# Side-chain edits in a minibinder against a cyanobacterial adhesin E-like protein

Target sequence: MARLTITALLTVTAVPTLWQLPSLSQATRYVSVGIDEFNKATVYLDRQSIKKTGQTSYKYTIFSSNQPITEKKERFEEDIVVNCNKMNSIVHLGSRLYDATGRLVKTDPPPGTQDVSSSSGSTTYRNANRIVCKRGR

Starting binder, 89 residues: MSEEEIIKEAEEIFEKIKKKPITKPFKELDEIIDKLGEAKPNAKGPAKQLAENLELLLKKAKNGEIDDNEIKQNAVKIFMIGILAIQKA

A model of the two together, with the target as the first chain:
Amino acid sequence: MARLTITALLTVTAVPTLWQLPSLSQATRYVSVGIDEFNKATVYLDRQSIKKTGQTSYKYTIFSSNQPITEKKERFEEDIVVNCNKMNSIVHLGSRLYDATGRLVKTDPPPGTQDVSSSSGSTTYRNANRIVCKRGR
Amino acid sequence: MSEEEIIKEAEEIFEKIKKKPITKPFKELDEIIDKLGEAKPNAKGPAKQLAENLELLLKKAKNGEIDDNEIKQNAVKIFMIGILAIQKA
């Protein structure tokens, strides 16, 4: 009678997932770029939102929230474009408000170019631009 | 006038700010702050907090600490967050 030998392949396939674990990726995904002085919430850059939109230009998303970053429910999000040859300004594409359950409750596009080089209210954009543009070098 | 009606009037003034501005919206911000102040006897903490956040924005704007687009963008953010907080109260 031939012996049945069943080799479990699960142990081999599990090892490669350690270096691919989303938790390592998630630990560096959201980077604090400062505190919004008006609503007193931490502002985060979503590093996975960074997309090249031109030779020296990038789109990115920032959000502010008073909830733990792992929940990411009640938040105010903004979409931004920066030209890394003109890092002292941004183009604001629009904003979104999510409620405590994570539902989108309002969008508002006060789009426009902002000068972020000299104003205390623009520190979060300056910090985000520094990260985004360093990455594209 | 009820708190709901005062909030609705404040939202109407805020919609004027969201239009393409010809000038800085200092008068509109003052009007919103005053309307929210009319609700104070019946106001909960979120409405007071919204007014205080708009007052800080107005102070920085009058001091030249933020540019024209920053005034508008921060007013939008402060008002959107503040209205949500009031509606939850």

The target was a surface-adhesin protein E-like domain-containing protein from unclassified Cyanobacteriota, possibly a single domain of it. The site spanned strands bearing target D36, F76, H92, L97, K106 and D108, and loops around target F38 and S119. The binder met it mainly through helices 3 and 4.

All structures and outcomes here were computed, and none rests on a binding measurement. Each variant was built on, and compared with, the working design, meaning the best one up to that point.

## K62E and I83W

The variant with K62E and I83W ranked higher than the start. In helix 4, I83 had made no lasting contact, whereas W83 reached target L97, V105 and K106, whose aliphatic carbons suit a broad indole ring. Position 62, in helix 3, stayed clear of the target. The pose also shifted, pairing binder E11 with target K106 and bringing binder I66 against target F38. The added packing was a plausible cause, though neither edit was tested alone. Both entered the working design.

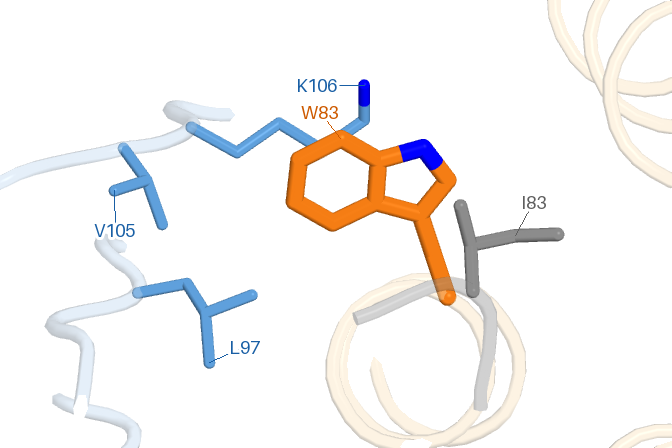
I83W beside target L97, V105 and K106, with the old side chain gray, the new one orange and target residues blue. Only one of the repeated predictions is pictured each time, with dashes for its possible hydrogen bonds; the description keeps to bonds found in a majority of the models.

## K72R and Q73N

K72R with Q73N, both in helix 4, also ranked higher. K72 had lacked a steady partner, but R72 formed a salt bridge with target D108; arginine's flat guanidinium group is well shaped for a carboxylate. The shorter N73 still lay against target H92 but gave up the hydrogen bond from Q73 to target S117. The new charge pair may have outweighed that loss, and both edits were carried forward.

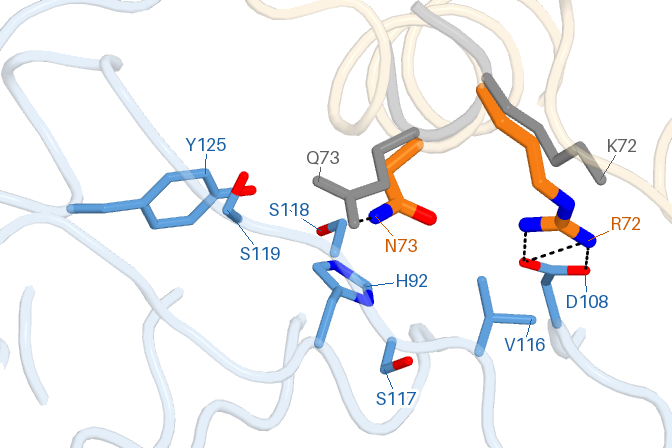
K72R and Q73N near target H92, D108 and S117.

## K77L and L84V

With K77L and L84V, the design ranked far lower and could not be placed confidently on the target. In helix 4, K77 had paired its charge with target D36 while resting against target F76, and L84 had covered target E74, L97 and D99. Leucine cannot satisfy a carboxylate and valine has less reach, so either edit could have contributed. Neither was kept.

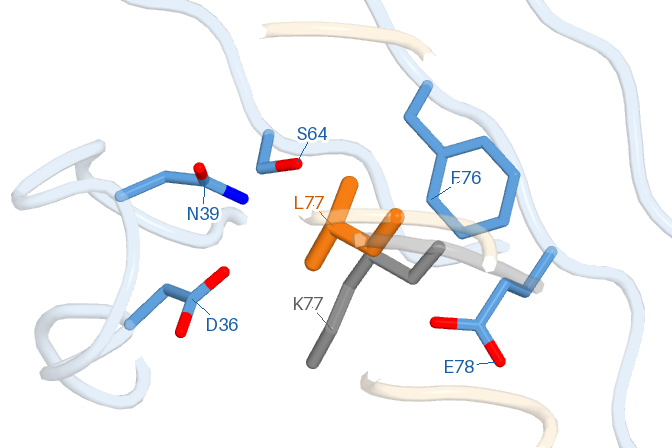
K77L with target D36, N39 and F76.

## K18L and R72P

K18L combined with R72P ranked far lower and was discarded. Binder K18, in helix 1, and R72 had each formed a salt bridge with target D108. L18 still touched that aspartate but offered no charge, and P72 only grazed target P111. Leaving the carboxylate without these partners was probably costly, and proline may also have distorted helix 4.

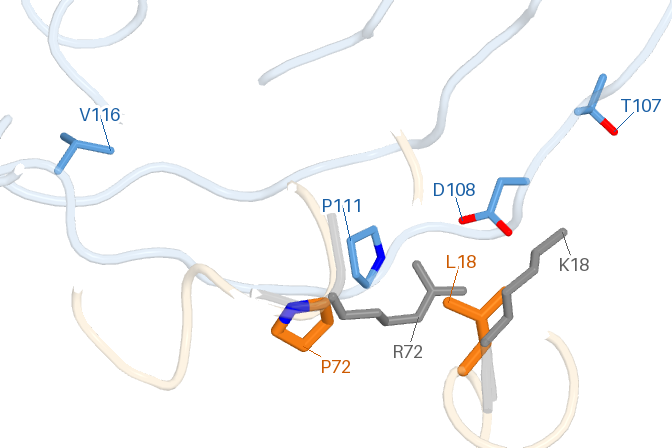
K18L and R72P around target D108 and P111.

## E11K and E70I

A lower rank followed E11K and E70I. Reversing the charge in helix 1 removed the salt bridge to target K106. In helix 4, E70 had hydrogen-bonded to the target loop at S120 and G121, whereas the nonpolar I70 leaned on target Q114 and S122. Binder W83 also lost its packing on target L97 and K106. The cost could not be assigned among these changes, and the working design stood.

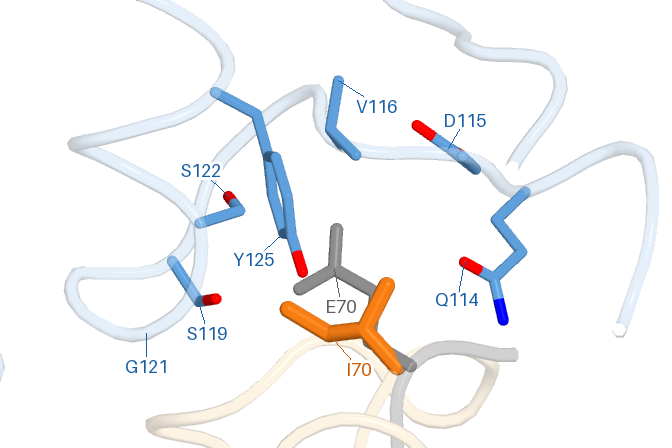
E70I beside target Q114, G121 and S122.

## D67H and R72F

The D67H and R72F variant ranked lower and was not retained. D67, in the loop before helix 4, had hydrogen-bonded to target S119, but H67 merely brushed the same target loop. F72 settled against target P111 in place of the salt bridge to target D108. Aromatic rings often pack well on proline, yet here that apparently did not repay the lost polar contacts.

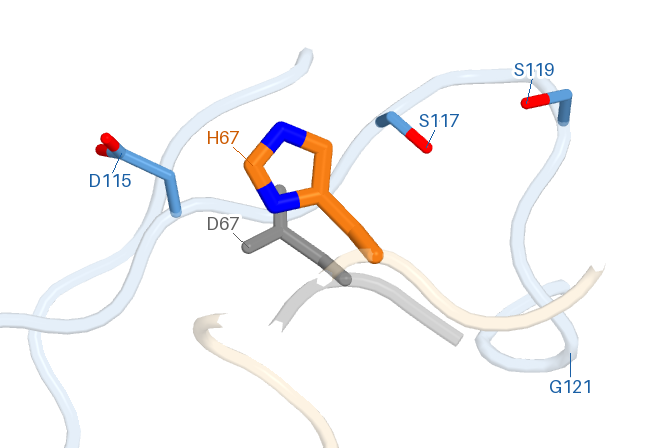
D67H near target D115, S117 and S119.

## L56V and K77N

L56V with K77N left the rank essentially unchanged. In helix 3, the smaller V56 still reached target F38. N77 replaced the salt bridge with hydrogen bonds to target D36 and N39 and stayed against target F76, while binder E15 gained a salt bridge to target K106. Set beside K77L, this suggested that position 77 needed a polar partner for target D36, though not necessarily a charge. The edits were not adopted.

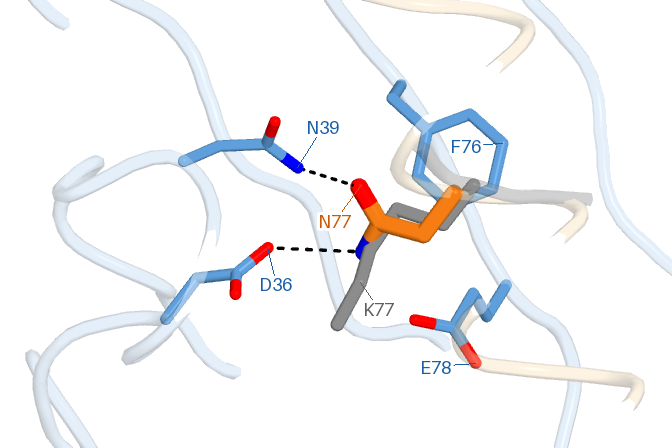
K77N with target D36, N39 and F76.

## E70K and R72Q

E70K together with R72Q ranked far lower. K70 exchanged the hydrogen bonds at target S120 and G121 for one to the backbone of target D115, and lay against target S122. Neutral Q72 found no steady partner, so its link to target D108 was gone. That loss may have been compounded by lysine's inability to accept hydrogen bonds as glutamate had. Both edits were dropped.

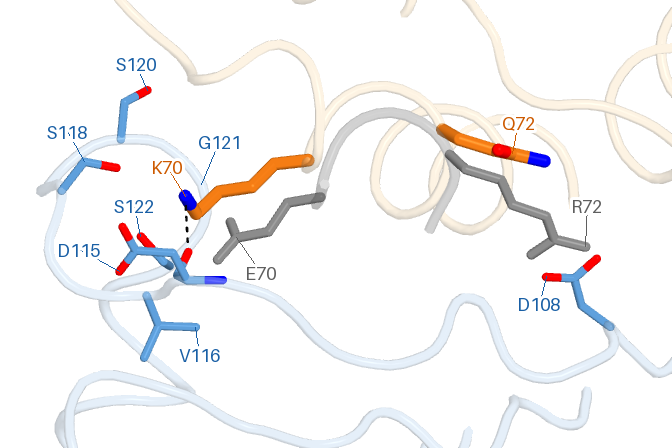
E70K and R72Q among target D108, D115, S120 and S122.

## N69H and I78W

The design carrying N69H and I78W, both in helix 4, ranked far lower and was set aside. N69 had rested on target S118, while H69 only skimmed target P111, T113 and Q114. W78 touched target F38 as I78 had, but binder I66 and N74 lost contact with that ring. The bulky indole may have crowded the binder residues gathered around it.

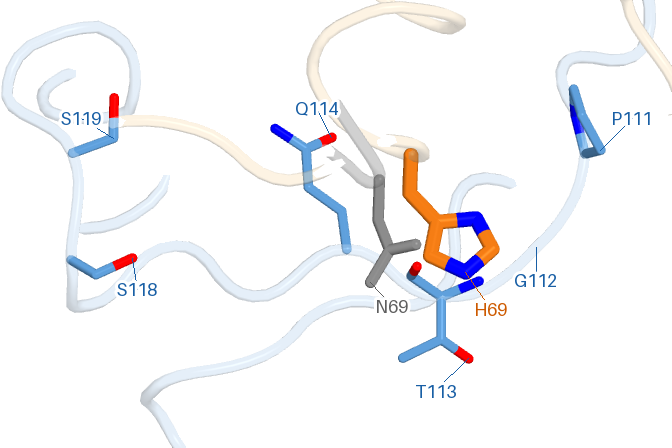
N69H near target P111, T113, Q114 and S118.

## N73T and K77L

N73T paired with K77L ranked far lower, yielded no reliable binding pose and was rejected. The edits replaced the asparagine lying on target H92 and the lysine paired with target D36. The recurrence of this result with K77L strengthened the inference that a purely nonpolar residue was unsuitable beside that aspartate, although β-branched threonine could also have unsettled helix 4.

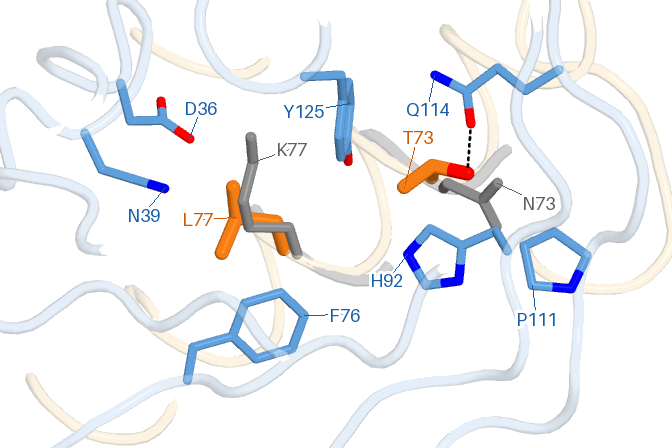
N73T and K77L with target D36, F76 and H92.

## E70T and I81Y

E70T and I81Y ranked about level with the working design, which was retained. The short T70 lost the hydrogen bonds to target S120 and G121. Farther along helix 4, Y81 preserved the packing of I81 on target N39 and F76 and added a hydrogen bond to target S64. The salt bridge between binder E11 and target K106 also disappeared. Gains and losses may have cancelled, or the lost contacts may have mattered little.

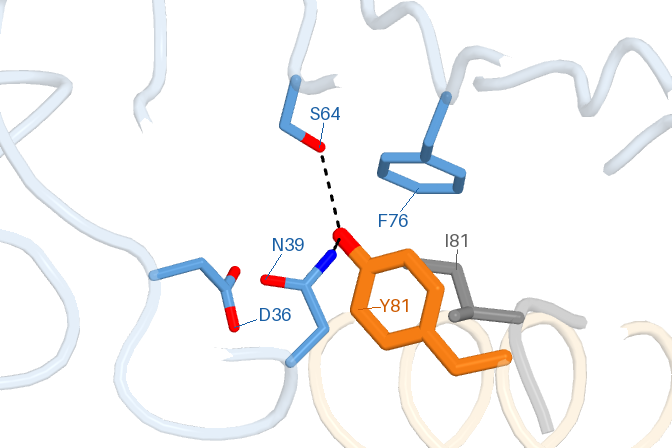
I81Y beside target N39, S64 and F76.

## E70Y and R72Q

Combining E70Y with R72Q gave a lower rank, and neither was kept. Y70 packed against target S122 and Y125 instead of hydrogen-bonding to the loop, and Q72 again failed to engage target D108. The drop was smaller than with E70K and R72Q, a variant that differed only at position 70. Tyrosine thus suited this spot better than lysine, perhaps through its contact with the target's aromatic ring.

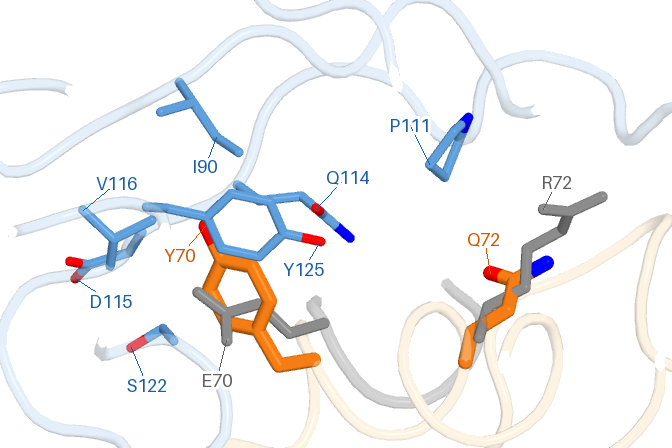
E70Y and R72Q near target S122 and Y125.

## Q49M and M80W

Q49M with M80W ranked higher, and this variant became the working design. Position 49, in helix 3, had no steady contact before or after. In helix 4, W80 touched the same target residues as M80: F76, L97, K106, T107 and D108. The contacts alone therefore did not explain the gain. A larger, more rigid ring may have filled this patch more completely, but an indirect effect of Q49M could not be excluded.

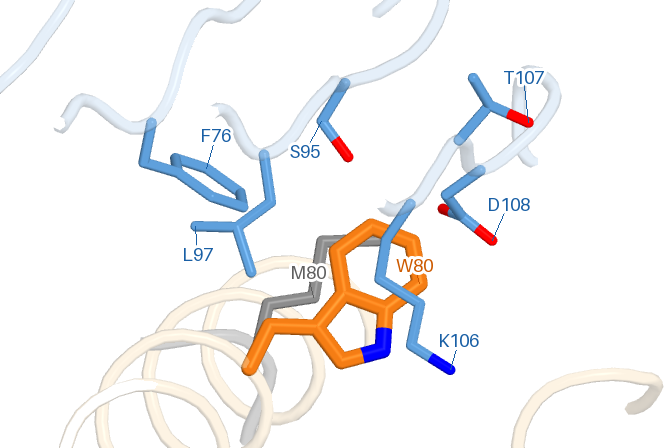
M80W against target F76, L97, K106, T107 and D108.

## R72E and I78L

After R72E and I78L, the rank was far lower and no dependable pose emerged. Glutamate put a negative charge where arginine had paired with target D108, presumably turning attraction into repulsion. Leucine kept the size of I78 but changed the branching of a side chain that had packed on target F38, and may have added to the cost. The pair was discarded.

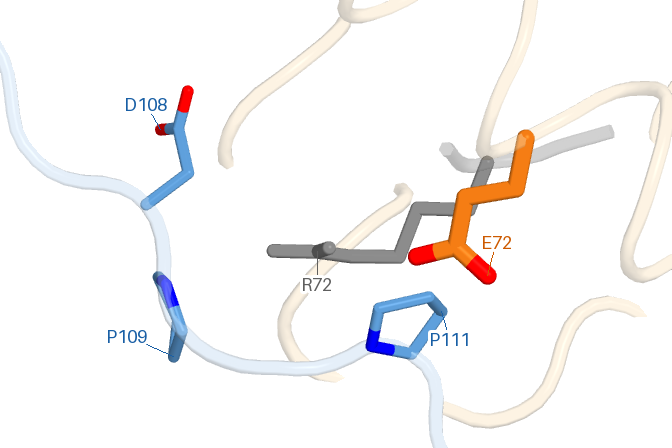
R72E near target D108, P109 and P111.

## E15D and N69Y

E15D plus N69Y ranked much the same as the working design and was not carried forward. In helix 1, E15 had only grazed target K106, and the shorter D15 made no steady contact. Y69 packed on target P111 and Q114, turning a marginal position into a contact, while binder N73 left target H92 and binder E11 lost its salt bridge. Tolerance of a ring at 69 hinted that I78W had been the costlier partner of N69H.

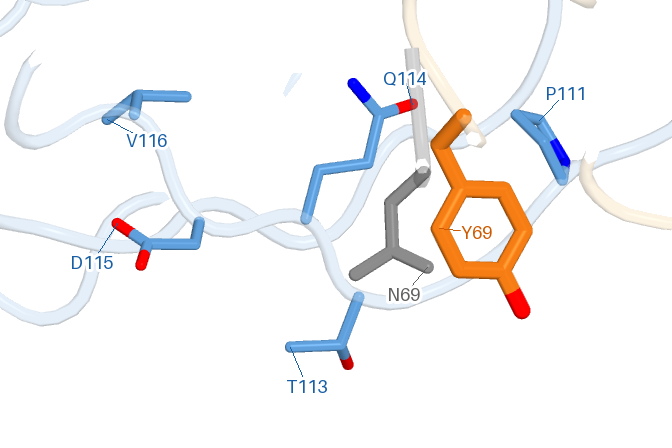
N69Y beside target P111 and Q114.

## L56Y and D67W

The variant with L56Y and D67W ranked lower and was not kept. Y56 stayed against target F38, as leucine and valine had. W67 lay on target S119 without the hydrogen bond that D67 had made. As with D67H, a ring appeared to be a poor substitute for a small acceptor beside this serine-rich loop, though the bulk of Y56 may have contributed.

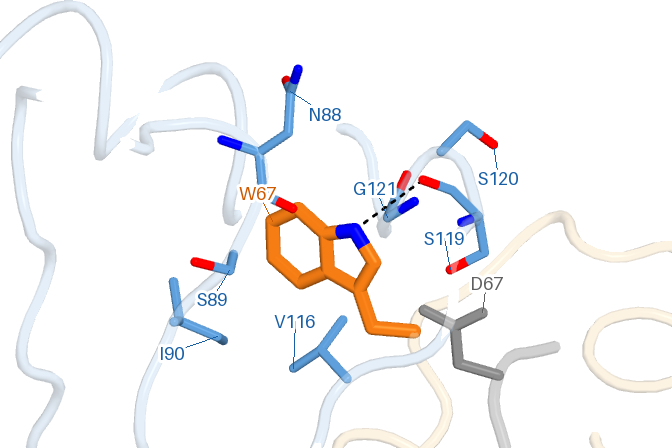
D67W near target S119, S120 and G121.

## The final design

The best design was the Q49M and M80W variant, which also carried K62E, K72R, Q73N and I83W. It ranked far higher than the start, and its interface was predicted with confidence.

Final sequence: MSEEEIIKEAEEIFEKIKKKPITKPFKELDEIIDKLGEAKPNAKGPAKMLAENLELLLKKAENGEIDDNEIRNNAVKIFWIGWLAIQKA

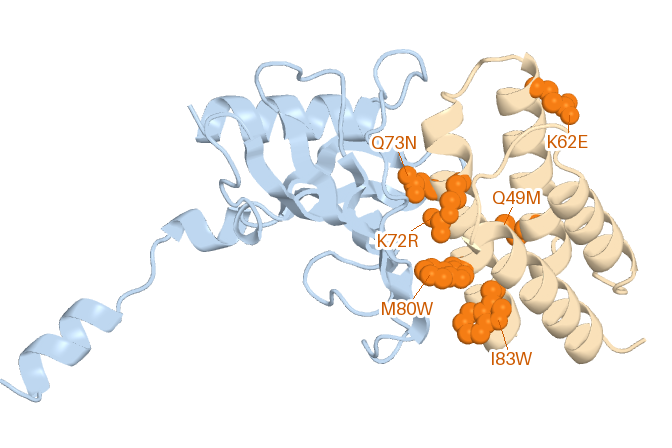
The whole final complex, with the target pale blue, the binder pale orange and side chains that differ from the start as orange spheres.

## What the target wants from a binder

The predictions favored broad nonpolar packing bordered by matched polar groups, although paired edits left individual contributions uncertain. Tryptophans at binder 80 and 83, alongside I81 and L84, covered the patch around target F76, L97 and K106. Binder L56, L57 and I78 gathered around target F38, where isoleucine was best left at 78 and added bulk brought no benefit.

Target D108 called for positive partners, supplied by binder K18 and R72; every variant that replaced this arginine ranked lower. Target D36 was best met by a hydrogen-bond donor at binder 77, either lysine or asparagine. Binder D67 suited the serine-rich loop, while positions 69 and 70 tolerated some substitution. The predictions argued against leucine at 77, proline or an acid at 72, lysine at 70, and aromatic rings at 67 or 78.